# Binder Design Against the NrdI Protein: Questions and Answers

The target is the NrdI protein from the Terrabacteria group, possibly one domain of it.

Target sequence: MIVVFDSLTGQCQRFAEKLGVPCIDILDYEPIDEDIFLVTRSWDFGKVTEETKAFLEHEAAKVIGLAVGGNRNWGTNFGAAGDKIHHEYNIELVLKFEGSGFTKDVELVQTWIESYKGRTNK

Starting binder design: MTFKEFVELVRQLRRANPGRVTVQADEHDDGTVTLTIRVRRPDAPELADVYRFTFPRADAPDLN

Computed backbone of the complex, before any changes:
């Protein structure tokens, strides 16, 4: 399993790095035969980034779950890119987080990943 | 420059300078944010080209 992150200012990168799973910047990603956990972000009022769209056009089948960074001050647009990805690709949206994530947010995703591994006998 | 144009500049710089581009956000009490792009030189990594832009915070959503 690897984590792929999409980050503008490094906040989603820091969240991904806290998960304790090998991670790679989406811009440096080369296709690999591994399960992927996606850490992405909303932009421009809840849109999926062009980088994440391009990645998902080819890699969506490997993505087992996602977390999305946002800002709660945006109201209904908070983490809306995650909802769009979930609806389009049927990928589980595990968490919406702010900044680089609180300790409880990181632990929630870590627990989800371990549970996924138990269900799939990895 | 708009925030969308800033994001496009970051994409172009990252494509041309793989692994050498960082972006820092500094939010100010007056409701603005300053975004600083640093592009490290491959032959002198202690040196960087610096690009700095300031936007109203509302114009720069989702600084993740």
């Amino acid at each position: 399993m690897i984590v792929v992150f999409d980050s503008l200012t490094g906040q989603c990168q820091r969240f991904a790095e806290k998960l304790g799973v090998p991670c790679i910047d989406i811009l440096d990603y080369e296709p690999i035969d591994e399960d992927i956990f996606l850490v992405t972000r909303s932009w421009d009022f809840g849109k999926v980034t062009e980088e994440t769209k391009a990645f998902l056009e080819h890699e969506a089948a490997k993505v087992i779950g996602l977390a999305v960074g946002g800002n709660r001050n945006w109201g209904t647009n908070f983490g809306a890119a995650g909802d769009k990805i979930h609806h389009e690709y049927n990928i589980e949206l595990v968490l919406k987080f702010e900044g680089s994530g609180f300790t409880k947010d990181v632990e929630l995703v870590q627990t989800w990943i371990e549970s996924y591994k138990g269900r799939t006998n990895k | 420059m708009t925030f969308k144009e800033f994001v496009e500049l970051v994409r172009q710089l990252r494509r041309a300078n793989p692994g050498r581009v960082t972006v820092q956000a500094d939010e100010h009490d007056d409701g603005t944010v300053t975004l600083t792009i640093r592009v490290r030189r491959p032959d002198a990594p202690e040196l960087a080209d610096v690009y700095r832009f300031t936007f109203p915070r509302a114009d720069a959503p989702d600084l993740n």

Every structure here is a computer model, and every verdict on binding is inferred from such models; nothing has been measured.

## Trial 1: R11S

Q: The starting design is the first baseline. Arg11 sits on the binder's helix 1. What happens when this long, positively charged side chain becomes a small, neutral serine?

A: R11S ranks about level with the baseline, which stays as it is. Arg11 packs on the target's Glu50 and Glu51 and forms a salt bridge with Glu51. Ser11 keeps only a hydrogen bond to Glu51. The salt bridge probably contributes little here, since a small polar group does about as well.

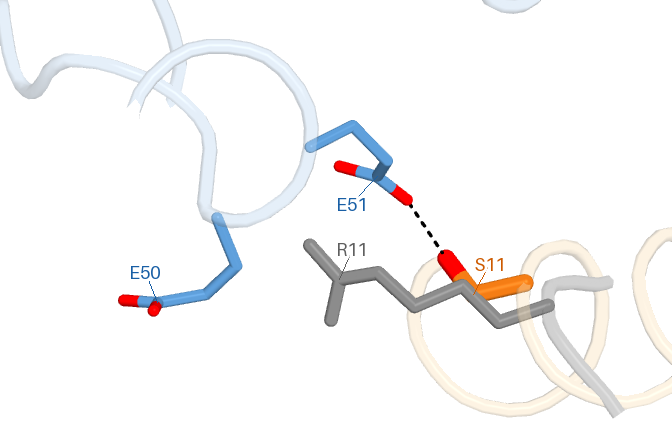
Close-up of R11S, with the old side chain in gray, the new one in orange and the target's Glu50 and Glu51 in blue. Each close-up shows one of several predicted models, with close polar atoms joined by dashes; the discussion ignores those that don't recur across predictions.

## Trial 2: N64Q

Q: Asn64 is the binder's last residue, in a loop. Glutamine carries the same amide on a longer side chain. Does the extra reach matter?

A: The substitution is predicted to be harmless, but no improvement, so the baseline is unchanged. Asn64 works largely through its backbone, which hydrogen-bonds to the target's Ser7, Gln11 and Cys12, while the residue packs on Arg41 and Gly69. Gln64 keeps all of this, adds packing on Cys12 and Gly70, and its side chain hydrogen-bonds to the backbone of Gly70. Apparently, extra contacts of this neutral kind add little.

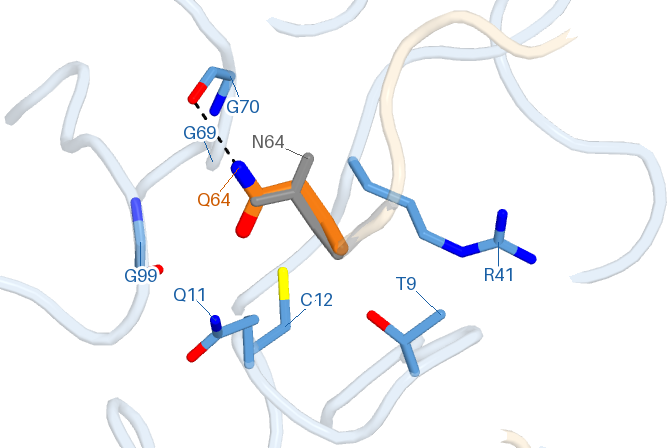
Close-up of N64Q beside the target's Thr9, Gln11, Cys12, Arg41, Gly69, Gly70 and Gly99.

## Trial 3: V23M

Q: Val23 lies on strand 1 of the binder. What does a longer, more flexible hydrophobic side chain do there?

A: V23M ranks worse, and the baseline stays. Valine packs on the target's Thr9, whereas the model gives no reliable placement for methionine. Both side chains are hydrophobic, so the difference may lie in size and flexibility: compact valine seems to suit this spot better.

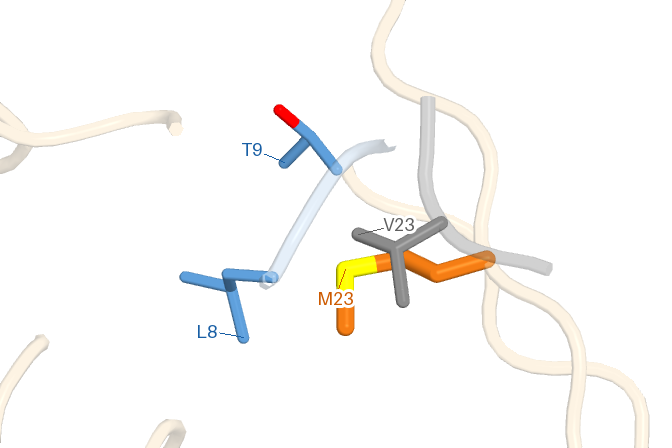
Close-up of V23M beside the target's Leu8 and Thr9.

## Trial 4: E46G

Q: Glu46 is in a binder loop. What if its whole side chain is removed, leaving glycine?

A: There is essentially no change in rank, and the baseline is kept. Neither Glu46 nor Gly46 has a lasting contact with the target, so there is no interaction to lose. That fits the flat result.

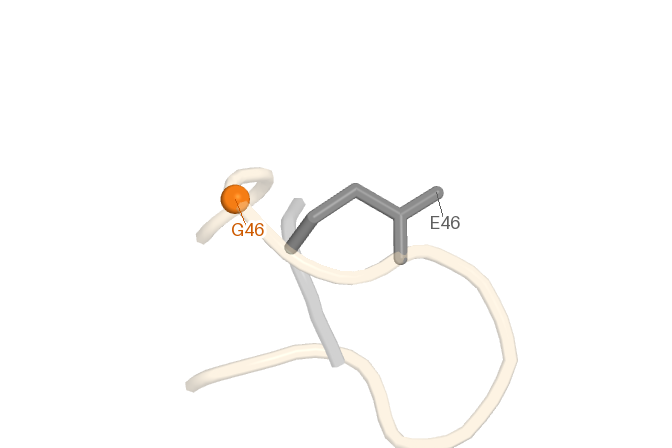
Close-up of E46G, with no target residue near enough to be drawn.

## Trial 5: R14M

Q: Arg14 is on helix 1. Methionine is also long, but has no charge and cannot hydrogen-bond in the same way. Can it stand in?

A: It is predicted to weaken binding, so Arg14 remains in the baseline. The arginine side chain hydrogen-bonds to the backbone of the target's Ser7 and Leu8 and packs on Leu27. Met14 has no dependable modelled position. A likely reason is that methionine cannot replace arginine's hydrogen bonds.

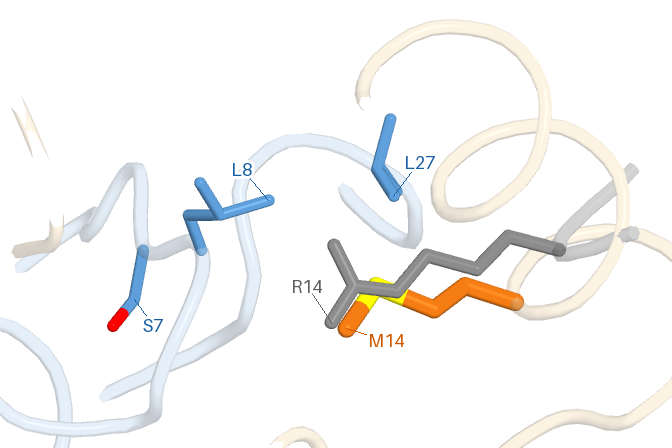
Close-up of R14M beside the target's Ser7, Leu8 and Leu27.

## Trial 6: N64E

Q: Back to the binder's last residue. Glutamate is about as long as the glutamine tried earlier, but negatively charged. What does the charge do?

A: N64E ranks far better and becomes the new baseline. The backbone hydrogen bonds of Asn64 give way to side-chain ones: Glu64 bonds to the target's Ser7 and Thr9 and to the backbone of Leu8, Thr9 and Cys12, while packing on Ser7, Leu8, Thr9 and Gln11. Nearby, Arg57 now packs on Trp74, Pro61 on Phe45, and Asp62 hydrogen-bonds to the backbone of Phe45; Leu63 loses its backbone bond to Thr9. As glutamine brings no such gain, the negative charge probably matters, not length alone.

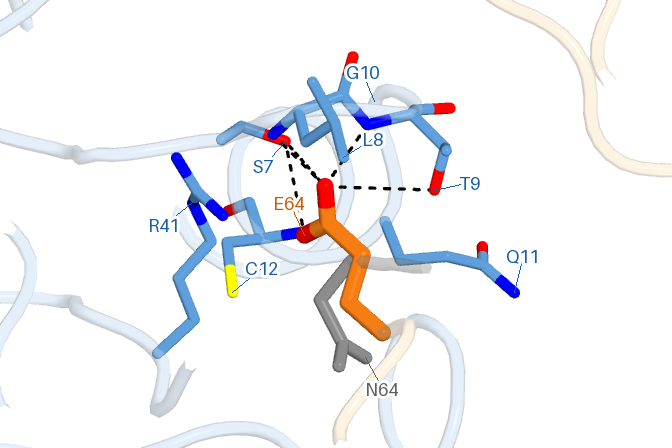
Close-up of N64E beside the target's Ser7, Leu8, Thr9, Gly10, Gln11, Cys12 and Arg41.

## Trial 7: V7E

Q: Val7 is on helix 1. What follows from trading this small hydrophobic residue for a negatively charged one?

A: V7E ranks about the same, and the baseline does not move. Val7 packs on the target's Trp43. Glu7 keeps that contact, adds packing on Leu8 and forms a salt bridge with Arg41. The opposite charges suit each other, yet the new contact does not show up in the ranking.

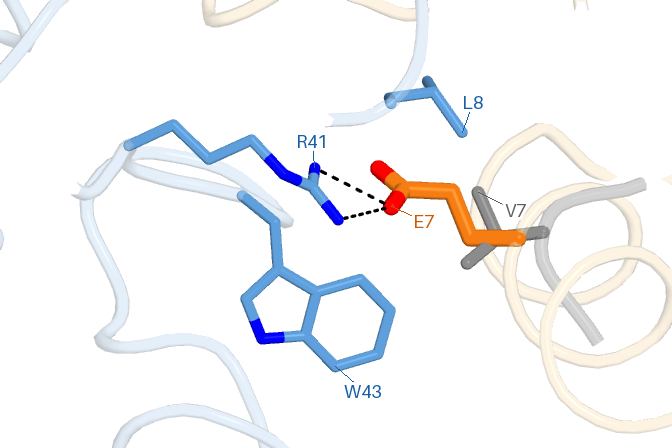
Close-up of V7E beside the target's Leu8, Arg41 and Trp43.

## Trial 8: R11V

Q: Position 11 on helix 1 returns, now with valine, which is small and hydrophobic. How does it compare with arginine?

A: The substitution is predicted to be helpful, and R11V joins the baseline. Arg11 forms salt bridges with the target's Glu50 and Glu51 and packs on Glu51; Val11 keeps only the packing. The contacts do not explain why fewer interactions rank better. They do agree with the serine trial in one respect: the arginine's charge appears dispensable.

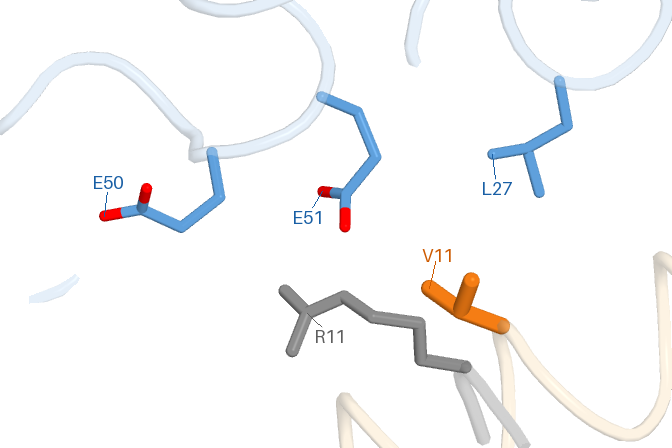
Close-up of R11V beside the target's Leu27, Glu50 and Glu51.

## Trial 9: E64W

Q: Can a large aromatic side chain take the place of glutamate at the binder's last position?

A: No: E64W ranks far worse, and Glu64 stays in the baseline. Glutamate's hydrogen bonds reach the target's Ser7 and Thr9 and the backbone from Leu8 to Cys12. Trp64 has no trustworthy placement in the model. Tryptophan is bulky and uncharged, so it probably cannot replace that network.

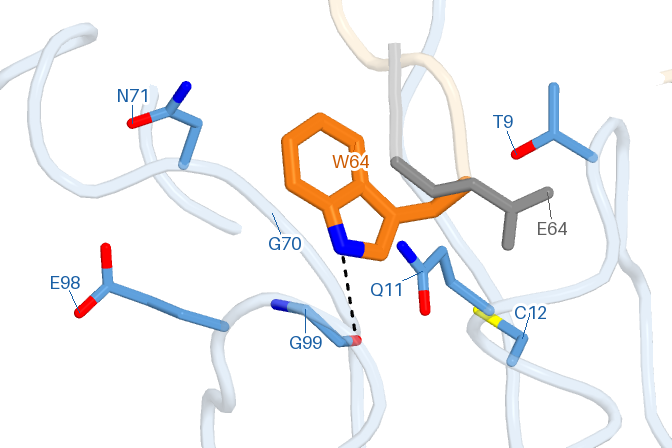
Close-up of E64W beside the target's Thr9, Gln11, Cys12, Gly70, Asn71, Glu98 and Gly99.

## Trial 10: V7E + L35M

Q: Two substitutions arrive together: V7E on helix 1, and L35M, one hydrophobic residue for another, on strand 2. What does the pair do?

A: The pair ranks better, and both changes enter the baseline. Val7 only grazes the target's Leu8 in this baseline, while Glu7 packs on Leu8 and Trp43 and pairs with Arg41 in a salt bridge. Leu35 has no steady contact; Met35 lightly touches Leu8 and Thr9. The binder's Glu8 also gains packing on Trp43. The salt bridge may help, but V7E alone made no difference in an earlier baseline, so the credit cannot be divided.

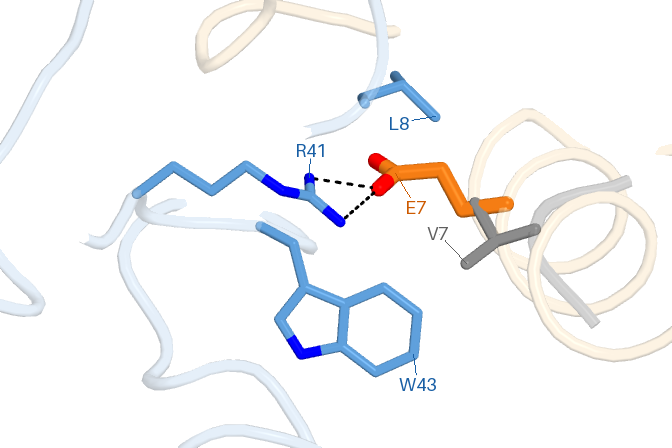
Close-up of V7E beside the target's Leu8, Arg41 and Trp43.

## Trial 11: K4R + E64N

Q: K4R swaps one positive charge for another on helix 1, while E64N restores the original residue at the end of the chain. What does the combination do?

A: It is predicted to weaken binding greatly, and the baseline holds. Arg4 keeps lysine's contacts: packing on the target's Trp43 and Asp44, a salt bridge with Asp44, and an unfavorable like charge near Lys47. Asn64 loses glutamate's side-chain hydrogen bonds and relies on backbone ones to Ser7, Leu8, Gln11 and Cys12. Asp62 also loses contacts with Trp43 and Phe45. The loss of the charge at 64 is a plausible cause, though this trial does not separate the two changes.

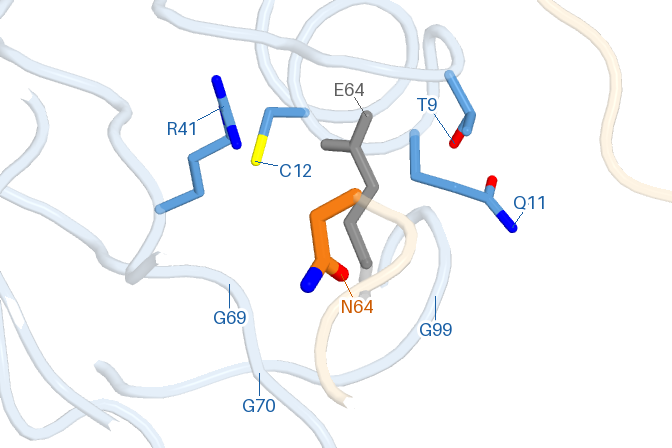
Close-up of E64N beside the target's Thr9, Gln11, Cys12, Arg41, Gly69, Gly70 and Gly99.

## Trial 12: P61D

Q: Pro61 lies in the loop near the end of the binder. What does a charged aspartate do in place of this rigid, nonpolar residue?

A: P61D ranks worse, leaving the baseline as it was. Pro61 packs on two aromatic target residues, Phe45 and Trp74. Asp61 still packs on Phe45 but meets Trp74 only through a backbone hydrogen bond. Elsewhere, Glu64 gains packing on Cys12 and Lys4 loses its packing on Asp44. A charged side chain is probably a poorer partner for this aromatic surface.

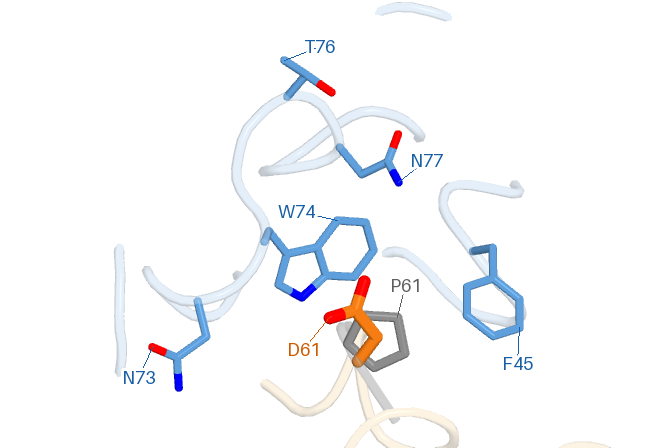
Close-up of P61D beside the target's Phe45, Asn73, Trp74, Thr76 and Asn77.

## Trial 13: K4A + E64W

Q: K4A cuts the helix 1 lysine back to a small, neutral residue, and E64W again puts the large aromatic at the end. How does the pair fare?

A: The pair is predicted to be very harmful, and neither change is kept. Lys4 loses its salt bridge with the target's Asp44, Glu64 its hydrogen bonds around Ser7 to Cys12, and neither replacement settles into a believable pose. E64W alone fell just as heavily in an earlier baseline, so the cost of K4A remains unknown.

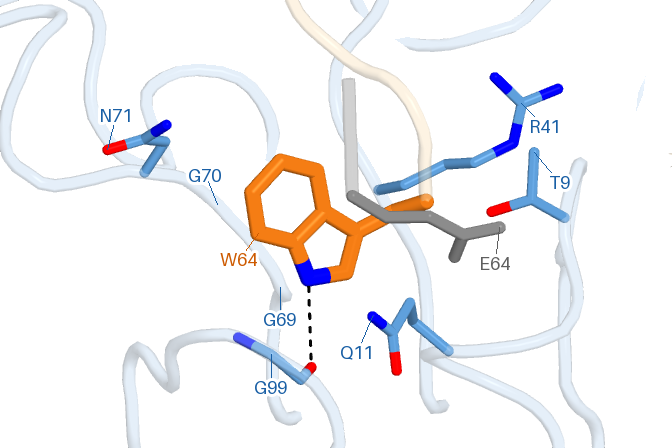
Close-up of E64W beside the target's Thr9, Gln11, Arg41, Gly69, Gly70, Asn71 and Gly99.

## Trial 14: E64N

Q: What if asparagine returns at position 64 with nothing else altered?

A: E64N ranks far worse by itself, so glutamate stays. Asn64 again makes backbone hydrogen bonds to the target's Ser7, Leu8, Gln11 and Cys12, and packs on Arg41 and Gly69. Leu63 regains its backbone bond to Thr9, but Glu8 and Asp62 lose their packing on Trp43, and Asp62 its bond to the backbone of Phe45. Backbone contacts seem unable to make up for the missing charged side chain.

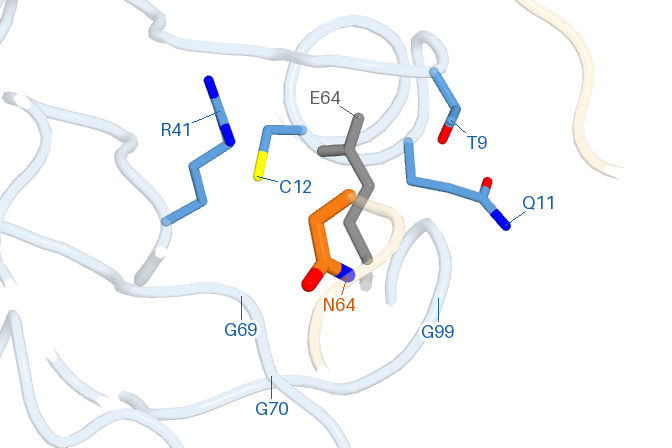
Close-up of E64N beside the target's Thr9, Gln11, Cys12, Arg41, Gly69, Gly70 and Gly99.

## Trial 15: D62E + E64D

Q: Both substitutions keep the negative charge and change only length: D62E lengthens one loop side chain, E64D shortens another. Is charge enough?

A: Together they rank far worse, and the baseline stands. Glu62 keeps all of Asp62's contacts: packing on the target's Ser42, Trp43 and Phe45, and hydrogen bonds to the backbone of Phe45 and Gly46. Asp64 keeps only packing on Gln11, with a new bond to the backbone of Gly99. Lys4 and Glu8 also lose packing, on Asp44 and Trp43. The shorter reach at 64 is the likelier problem, but the two changes are not tested apart.

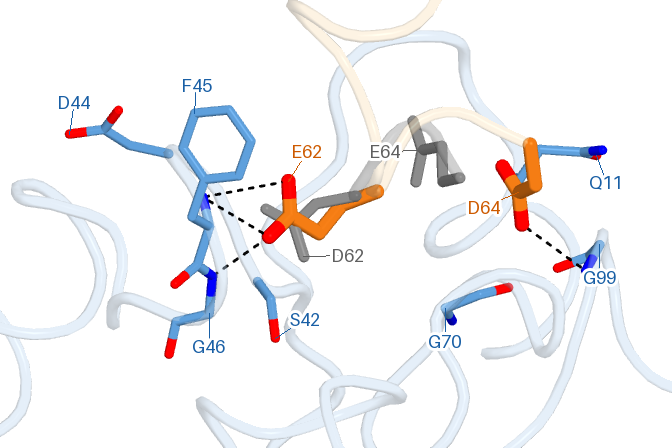
Close-up of D62E and E64D beside the target's Gln11, Ser42, Asp44, Phe45, Gly46, Gly70 and Gly99.

## Trial 16: E64R

Q: What does reversing the charge at position 64, with a long arginine, do?

A: The substitution is predicted to weaken binding severely, and it is not carried forward. Arg64 has many contacts: backbone hydrogen bonds to the target's Ser7, Leu8, Thr9, Gln11 and Cys12, a side-chain bond to the backbone of Gly70, and packing that includes Arg41. Yet glutamate's own side-chain bonds are gone, and Lys4 loses its salt bridge with Asp44. Placing a positive charge near Arg41 is probably unfavorable.

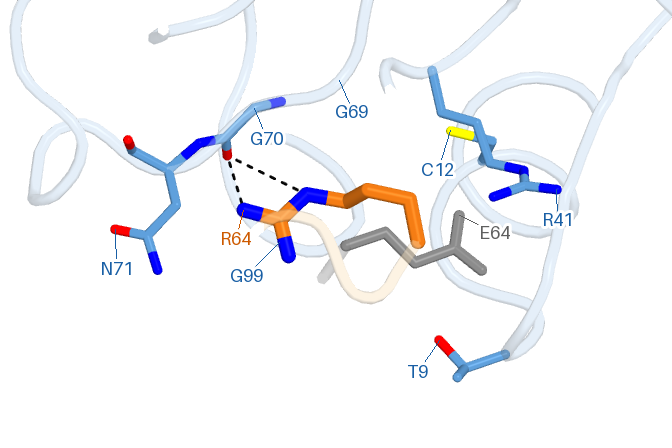
Close-up of E64R beside the target's Thr9, Cys12, Arg41, Gly69, Gly70, Asn71 and Gly99.

## Trial 17: R14F

Q: Methionine has been tried at position 14 on helix 1. How does an aromatic residue, phenylalanine, do?

A: R14F ranks far worse, and the baseline keeps its arginine. Arg14 hydrogen-bonds to the backbone of the target's Ser7 and Leu8 and packs on Leu27; the model cannot place Phe14 with confidence. Like methionine, phenylalanine offers no side-chain hydrogen bonds, which probably counts against both.

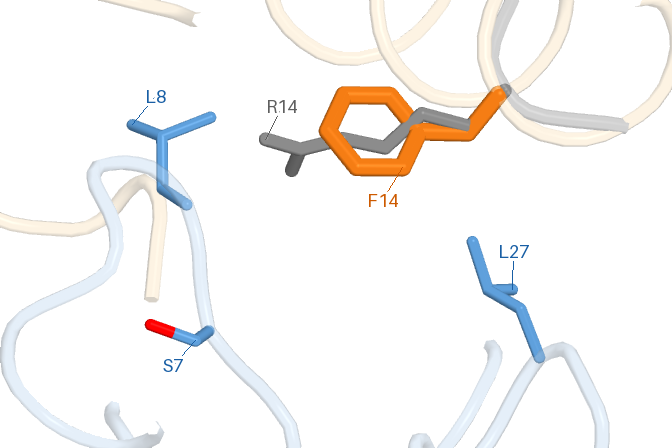
Close-up of R14F, laid onto the earlier design's pose, beside the target's Ser7, Leu8 and Leu27.

## Trial 18: D62K

Q: Asp62 is in the loop near the end of the binder. What if its negative charge becomes positive?

A: D62K is predicted to be strongly harmful, so Asp62 stays. Aspartate packs on the target's Ser42, Trp43 and Phe45, and its side chain hydrogen-bonds to the backbone of Phe45 and Gly46. Lys62 has no well-defined pose. The reversed charge probably cannot take over aspartate's role.

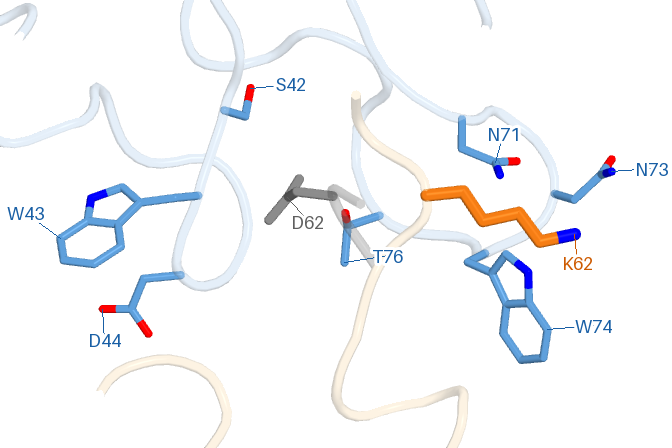
Close-up of D62K, laid onto the earlier design's pose, beside the target's Ser42, Trp43, Asp44, Asn71, Asn73, Trp74 and Thr76.

## What this target wants from a binder

The overall best is the baseline after these trials: the starting design with V7E + R11V + L35M + N64E. It ranks far better than the start.

Final binder design: MTFKEFEELVVQLRRANPGRVTVQADEHDDGTVTMTIRVRRPDAPELADVYRFTFPRADAPDLE

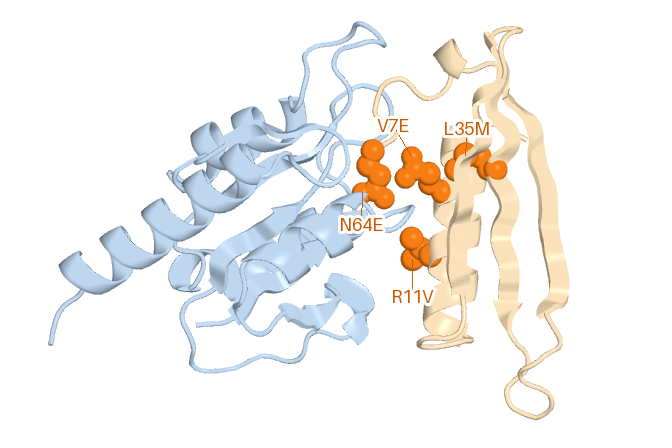
The whole final complex, with the target in pale blue, the binder in pale orange and the side chains that differ from the start as orange spheres.

The predictions most clearly favor glutamate at binder position 64, facing the target's Ser7 to Cys12 loop. Asparagine, arginine and tryptophan each rank far worse there, and glutamine gains nothing over asparagine. Aspartate fails only in company with D62E, so the need for length is less certain than the need for negative charge.

Position 14 calls for arginine, which hydrogen-bonds to the backbone of Ser7 and Leu8; hydrophobic replacements are best avoided. Position 62 favors aspartate beside Trp43 and Phe45, and lysine should be avoided. Glutamate keeps the modelled contacts there but is untested alone. Next to it, proline at 61 suits Phe45 and Trp74 better than aspartate does, and at 23 compact valine is preferred to methionine against Thr9.

Other positions leave more room. Position 11 does not need its arginine: serine ranks level and valine better, though in different baselines. Glutamate at 7 can pair with Arg41, but its gain comes only alongside L35M. Lys4 pairs with Asp44, yet its own importance is unresolved because it changes only together with position 64. Position 46, away from the target, tolerates glycine.